Q: The target is a STAS/SEC14 domain-containing protein from Polyangium: MTLGDGVATCRVWRRPDVSRDVGAAYAREMVGMFQRVAREPALRVRGAVMDLREATLSWGPVTQAALGEMFTTLEAASRRIAVVAADNALQMMSISSLLKAHAPKFGRVFGSPDDAFRWAGMNRHAFG

The starting minibinder is: SSDDLIILTFYDIEEKDGKLYFHLEMIIEKKSGEIIIYKAIVYKRNGKWYLYIPEIEKEIKLADVN

Predicted complex (target, then binder):
């Protein structure tokens, strides 16, 4: 089933109702799910937006590795990757470092979801 | 290729019987400007990933990652 050209969007937020270990496990599964959706040929996703403004500001090594793998996978599939970061310099630097390492061609960090969405779908016909 | 815009937004994780179900909203903007909104559920079953759209009873097996 082909649904057209589009953008996959993921909002991530803190889950204070679960333990840190459970939250990390959920984050890894969400990353796995998101890259599958964003790469699916039948969905024809051209870009991905990951909104981290409400997410935990620091991540352990396993979560960072999962994000890096996702960015690498999406860049290899020629998908634009837009990450929305909170107004927090350390988060911005961490995200920028991951994108430079894993998705230098197609990965960008933004402070505004509108800008991120525009980047992820910039050549998408449906905004025009 | 289609001119339709598809926006897939993940908004919730549901755990049921030890399995995770990822809830997405699928917004389809037709070339005409018409907006169609579907709920979608993504899940893993026997090591494979699926996307299901209940409103049209469509299940898509998602491609394996190369």
């Amino acid at each position: 089933m082909t649904l057209g050209d589009g953008v996959a969007t993921c909002r991530v937020w803190r889950r204070p109702d679960v333990s840190r270990d459970v939250g990390a496990a959920y984050a890894r599964e969400m990353v796995g799910m998101f890259q599958r959706v964003a790469r699916e040929p039948a969905l024809r996703v051209r870009g991905a937006v990951m909104d981290l403004r409400e997410a935990t500001l620091s991540w352990g090594p396993v979560t960072q590795a999962a994000l890096g793998e996702m960015f690498t996978t999406l860049e290899a599939a020629s998908r634009r990757i837009a990450v929305v970061a909170a107004d927090n310099a350390l988060q911005m630097m961490s995200i920028s470092s991951l994108l430079k390492a894993h998705a230098p061609k197609f990965g960008r960090v933004f402070g505004s979801p509108d800008d991120a969405f525009r980047w992820a779908g910039m050549n998408r016909h449906a905004f025009g | 290729s289609s001119d339709d815009l598809i926006i897939l937004t993940f908004y919730d994780i549901e755990e049921k019987d030890g399995k995770l179900y990822f809830h997405l909203e699928m917004i389809i903007e037709k070339k005409s400007g018409e907006i169609i909104i579907y709920k979608a559920i993504v899940y893993k079953r026997n090591g494979k990933w699926y996307l299901y759209i209940p409103e049209i009873e469509k299940e898509i097996k998602l491609a394996d990652v190369n």

A: Every structure and every effect on binding described here comes from computation, not experiment.

Q: Binder F22, on strand 2, rests against target E29, M30 and M33. Would F22->Y make the design bind any differently?

A: Yes, more weakly, by prediction. The variant has no reliable bound arrangement, perhaps because the added hydroxyl is hard to bury beside the methionines. The starting design remains the incumbent.

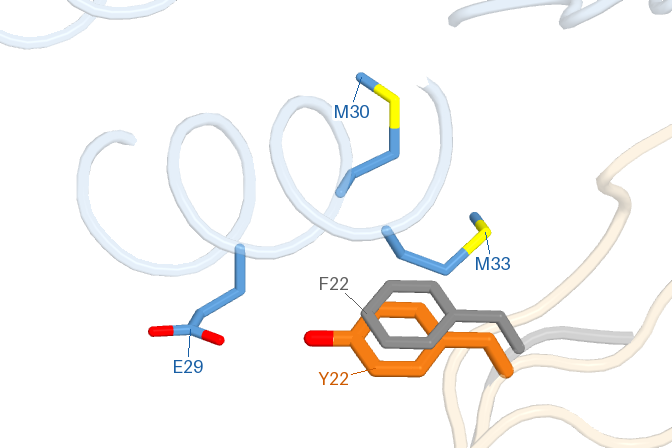
F22->Y beside target E29, M30 and M33, with the old side chain gray, the new one orange and target residues blue. Here and below, any dashes link polar atoms that lie close in one sampled model; the discussion ignores those that don't recur across predictions.

Q: Binder loop residue D3 has no lasting contact, and L51 on strand 5 grazes target L43. With D3->I + L51->M, gain, loss or no real change?

A: No real change is predicted, so the incumbent stays. Neither new side chain engages further, although binder L8 and T9 add hydrogen bonds to target T9.

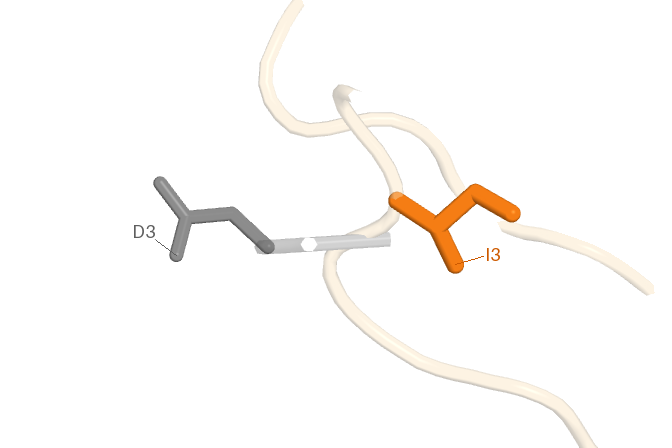
D3->I, with the old binder overlaid on the new pose and no target residue near enough to draw.

Q: Binder E15, on strand 1, hydrogen-bonds to target Y26. What happens with D3->Y + E15->I?

A: Predicted binding stays level, and neither is kept. Y3 reaches target H125, while I15 lies against target Y26, where nonpolar contact may offset the lost hydrogen bond.

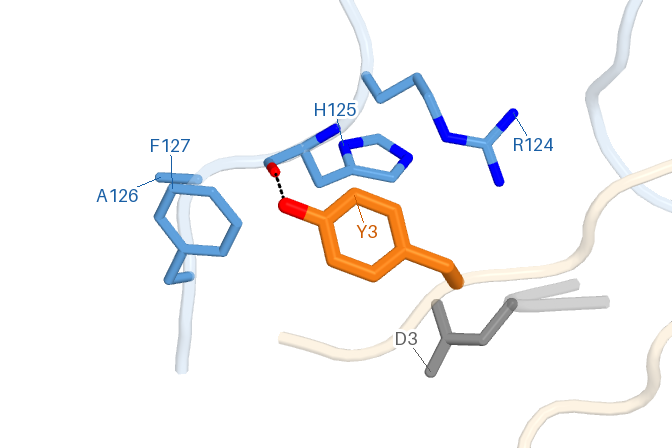
D3->Y near target R124, H125, A126 and F127.

Q: Binder F10, on strand 1, pairs backbones with target T9 and touches target C10, M30 and M33. L20, on strand 2, meets target Y26 and E29. How does F10->L + L20->I alter the interaction?

A: The modelled interaction is essentially unaltered, so the incumbent stands. L10 retains only target C10 and M33, I20 keeps both partners, and binder V65 gains target T73. A ring seems dispensable at position 10.

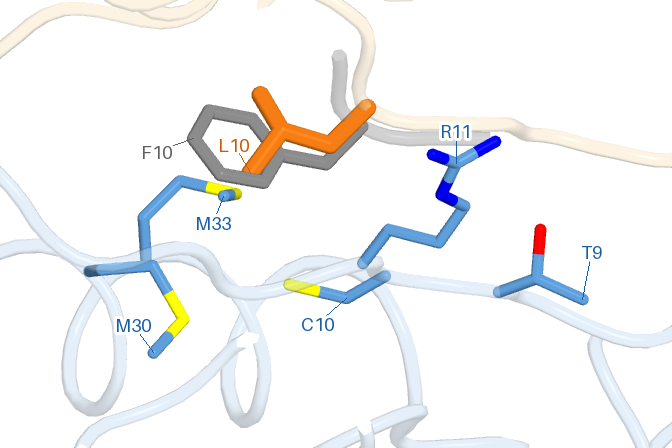
F10->L among target T9, C10, R11, M30 and M33.

Q: Binder A40 sits in a loop with no regular target partner. Is F10->L + A40->P an improvement over the incumbent?

A: Yes, a predicted improvement, and both carry forward. L10 touches target C10 and M33 and this time keeps its backbone pairing. Binder V65 gains target T73, while E15 loses its hydrogen bond. P40 stays off the interface; proline may stiffen its loop, but it is not tested alone.

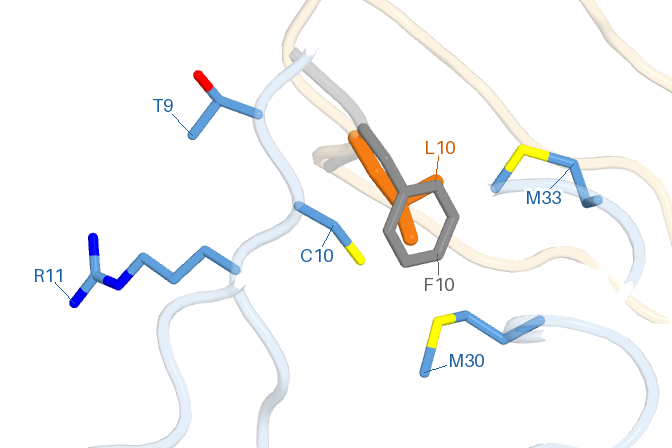
F10->L with target T9, C10, R11, M30 and M33.

Q: On binder strand 1, I7 leans on target F117, and E15 now only brushes target Y26. Would I7->T + E15->V bind any differently?

A: Yes, more strongly in the prediction, making this the incumbent. T7 skims target V7, and V15 settles against target Y26. Binder L8 gains target A8, and I13's backbone hydrogen-bonds to target R15. Valine plausibly suits the aromatic ring, though either substitution could be responsible.

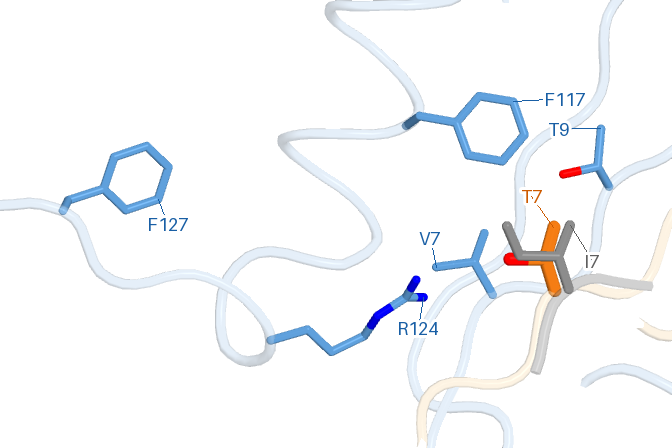
I7->T near target V7, T9, F117, R124 and F127.

Q: Say F22->A replaces the binder ring lying on target E29, M30 and M33. Gain, loss or no real change?

A: A large predicted loss, with no dependable placement on the target. Alanine probably leaves a hollow where the ring covers the methionines.

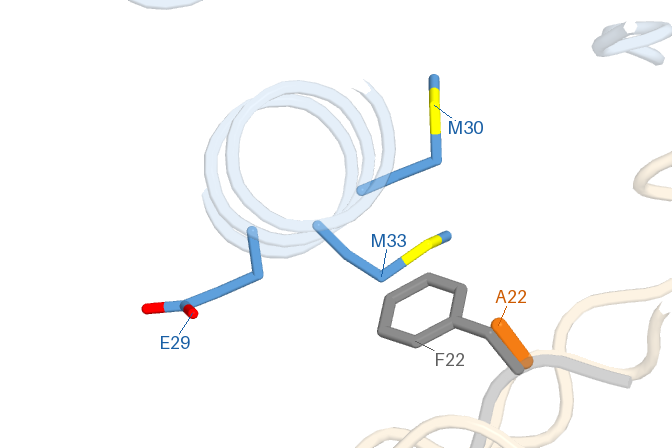
F22->A beside target E29, M30 and M33.

Q: Near the binder's ends, S1 grazes target R44, and V65 contacts target Q35, R36, R39 and T73. What happens with S1->D + V65->P?

A: Binding is expected to stay level, and neither is adopted. D1 remains marginal, and P65 keeps only target R36. A new salt bridge from binder D64 to that arginine may compensate.

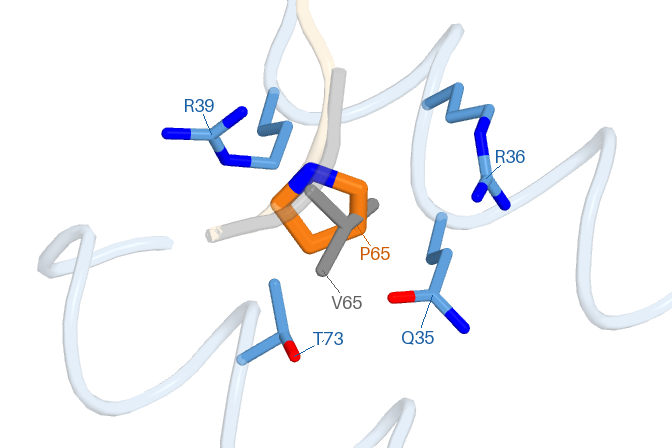
V65->P with target Q35, R36, R39 and T73.

Q: Binder L20 covers target Y26 and E29, while W49, on strand 5, covers target M33 and R36. How does L20->S + W49->K alter the interaction?

A: It is greatly diminished in the prediction, and no convincing complex emerges. Both substitutions remove hydrophobic surface facing the target helix, and lysine may repel target R36, but their effects cannot be separated.

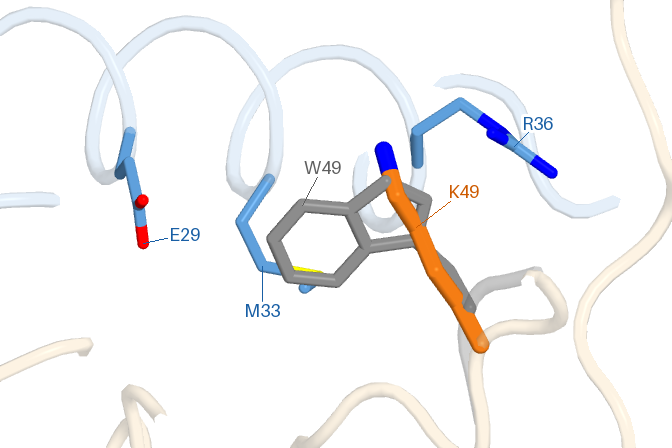
W49->K beside target E29, M33 and R36.

Q: Binder L8 pairs backbones with target V7 and T9 and touches target A8 and L43. Binder loop residue I56 has no stable contact. Is L8->I + I56->F an improvement?

A: No, it is computed to be on par, so the incumbent stays. I8 preserves those contacts and adds target V37, F56 remains unengaged, and binder I13 loses its bond to target R15. Either aliphatic side chain appears to fit position 8.

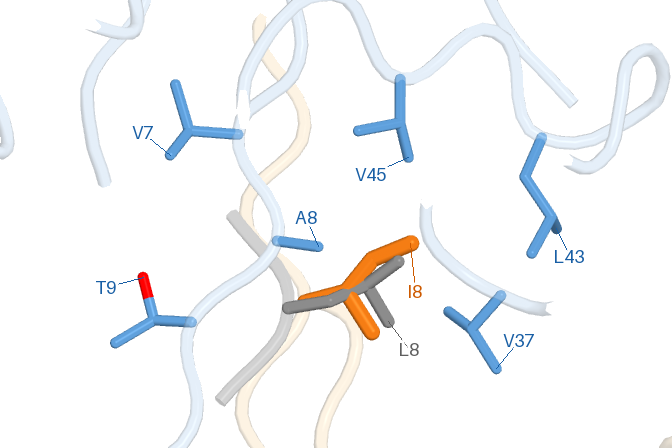
L8->I among target V7, A8, T9, V37, L43 and V45.

Q: Would W49->Y, replacing the binder tryptophan against target M33 and R36, change binding?

A: No, essentially not in this prediction, and W49 stays. Y49 covers target G32, M33 and R36 and hydrogen-bonds to target E29's side chain and backbone, possibly making up for its smaller ring.

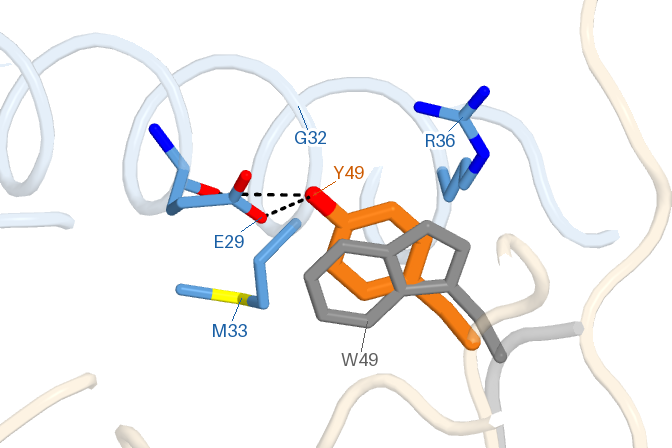
W49->Y with target E29, G32, M33 and R36.

Q: Binder S1 brushes target R44, and I6 pairs backbones with target V7. With S1->L + I6->V, gain, loss or no real change?

A: No real change is predicted, and neither is kept. L1 finds no steady partner, and V6 only skims target G6 and V7. The sparser contacts do not explain the level result.

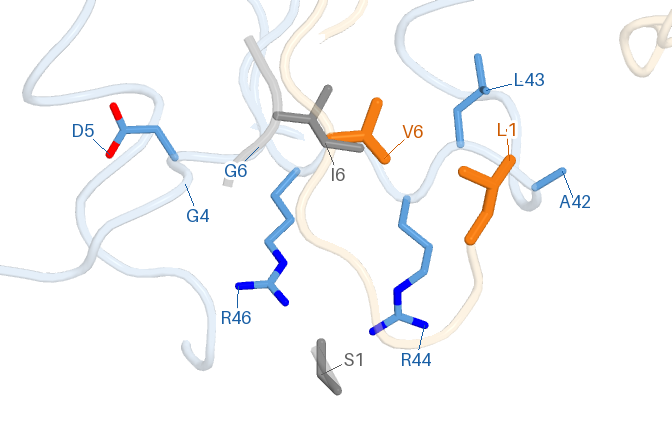
S1->L + I6->V near target G4, D5, G6, A42, L43, R44 and R46.

Q: Binder L5, on strand 1, lightly touches target D5 and R124, while K19, on strand 2, has no persistent contact. What happens with L5->I + K19->Q?

A: Predicted binding improves greatly, giving a new incumbent. I5 grazes target G6, R124 and H125, Q19 stays unengaged, and binder T7 gains a hydrogen bond to target G6's backbone. Beta-branched isoleucine may steady the strand, although Q19 could also contribute.

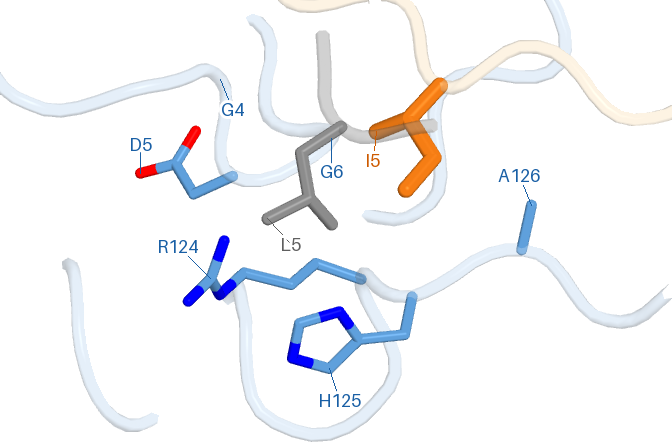
L5->I near target G4, D5, G6, R124, H125 and A126.

Q: Binder S2 hydrogen-bonds through its backbone to target R44, and F22 still meets target E29, M30 and M33. How does S2->W + F22->L alter the interaction?

A: The computed interaction is sharply diminished, with no trustworthy binding geometry. Losing phenylalanine's flat, nonpolar ring would fit the earlier results at position 22, but W2 may share the blame.

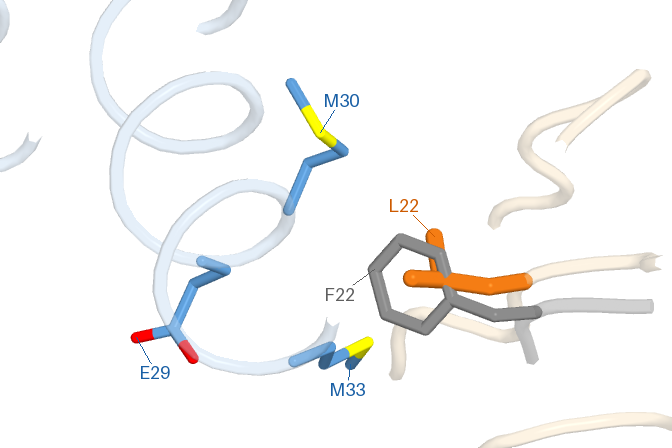
F22->L beside target E29, M30 and M33.

Q: Binder I5 skims target G6, R124 and H125, and L24, on strand 2, sits against target V37. Is I5->E + L24->M an improvement?

A: No, it is a large predicted step backward. E5 forms a salt bridge with target R46, and M24 shifts to target M33. Binder T7 loses its bond to target G6, and binder I35 leaves target L3, suggesting a disturbed fit that the salt bridge cannot repay.

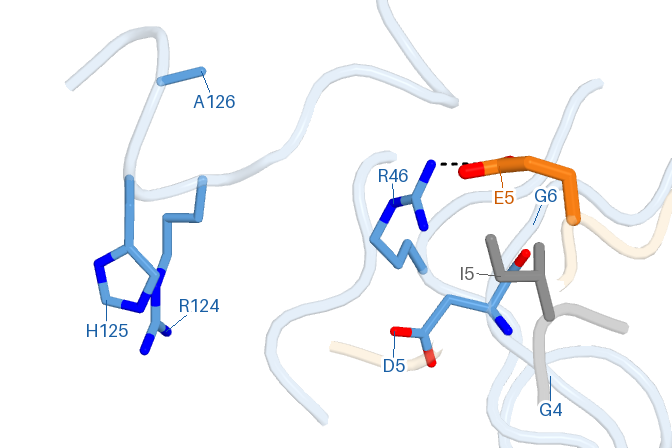
I5->E with target G4, D5, G6, R46, R124, H125 and A126.

Q: In this incumbent, W49 lies on target G32, M33 and R36. Would W49->Y bind any differently here?

A: Yes, far more weakly, by prediction. Y49 keeps those partners and hydrogen-bonds to target E29, but binder T7, I35 and V65 lose their links to target G6, L3 and R39, respectively. A previously neutral substitution may be costly here because it shifts the whole binder.

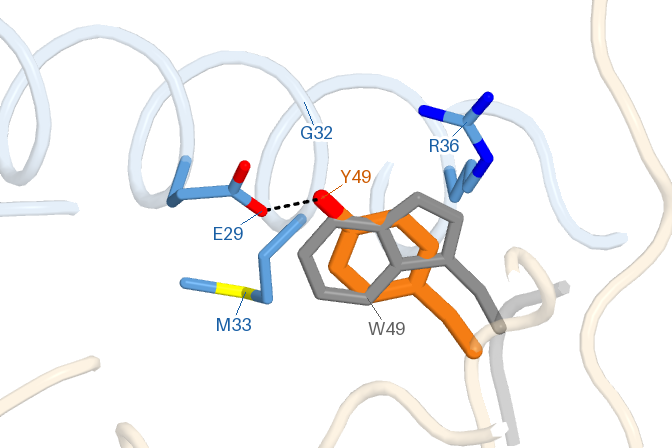
W49->Y beside target E29, G32, M33 and R36.

Q: Binder T7 touches target G4 and hydrogen-bonds to the backbone of target D5 and G6. In a binder loop, A63's backbone bonds to target E40. With T7->I + A63->L, gain, loss or no real change?

A: A predicted loss. L63 keeps its bond and adds target P41, while I7 merely brushes target V7 and T9. Binder I6 trades target L43 for backbone pairing with target V7, binder T9 meets target T9, and I35 leaves target L3. Losing threonine's hydroxyl is a plausible cause, though not isolated.

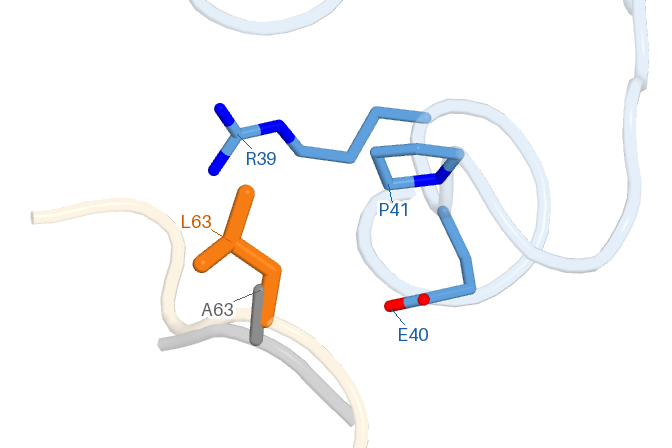
A63->L near target R39, E40 and P41.

Q: What happens with I5->K alone, at the binder position grazing target G6, R124 and H125?

A: Modelled binding deteriorates sharply. K5 brushes target G4 and D5, binder T7 swaps its bond to target G6 for contact with target F117, and binder I6 and I35 change as in the preceding variant. Position 5 seems to matter by aligning the strand.

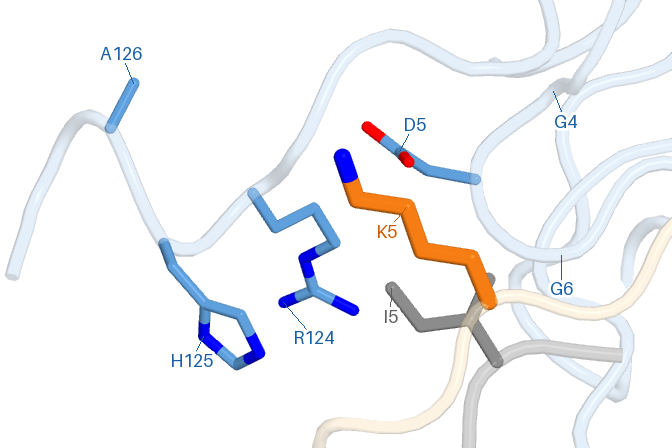
I5->K near target G4, D5, G6, R124, H125 and A126.

Q: Binder T9, on strand 1, makes only glancing contact with target T9. How does T9->K alter the interaction?

A: The predicted interaction is enhanced, and K9 is kept. Its contact with target T9 is just as faint, so the contacts offer no explanation.

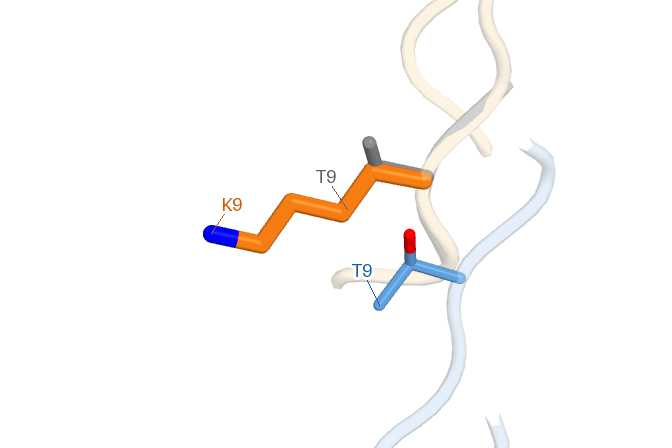
Binder T9->K beside target T9.

Q: Which design comes out best overall?

A: The one carrying L5->I + I7->T + T9->K + F10->L + E15->V + K19->Q + A40->P. It has a confidently modelled interface and is predicted to bind far better than the start.

Its sequence is: SSDDIITLKLYDIEVKDGQLYFHLEMIIEKKSGEIIIYKPIVYKRNGKWYLYIPEIEKEIKLADVN

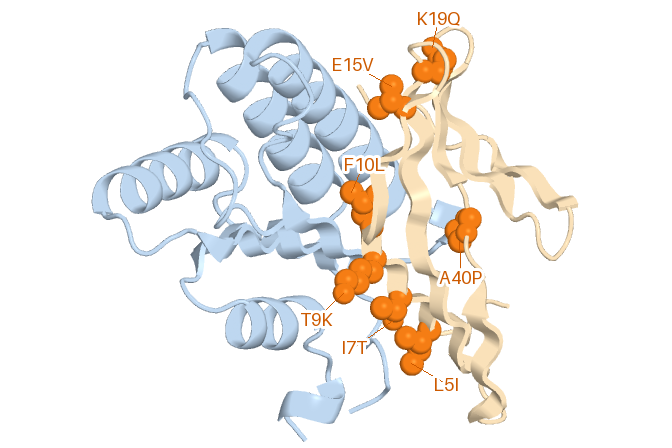
The final complex, with the target pale blue, the binder pale orange and side chains that differ from the start as orange spheres.

Q: What does this target want from a binder?

A: The predictions favor a paired strand beside a hydrophobic face. Binder L8 and L10 pair with the target backbone along V7 to T9, and aliphatic side chains suffice at both. Nearby, the preferred binder has isoleucine at 5 and a threonine at 7 that bonds to target G6's backbone.

Against the target helix, the favored face puts nonpolar V15 and L20 on target Y26, F22 on target M30 and M33, L24 and V42 on target V37, and W49 on target M33 and R36. At the rim, binder K44 forms a salt bridge with target E29, and A63's backbone bonds to target E40.

The predictions argue against replacing binder F22, putting a charge at position 5, or making positions 20 and 49 polar together. Tryptophan is safer than tyrosine at 49, where tolerance depends on the rest of the design.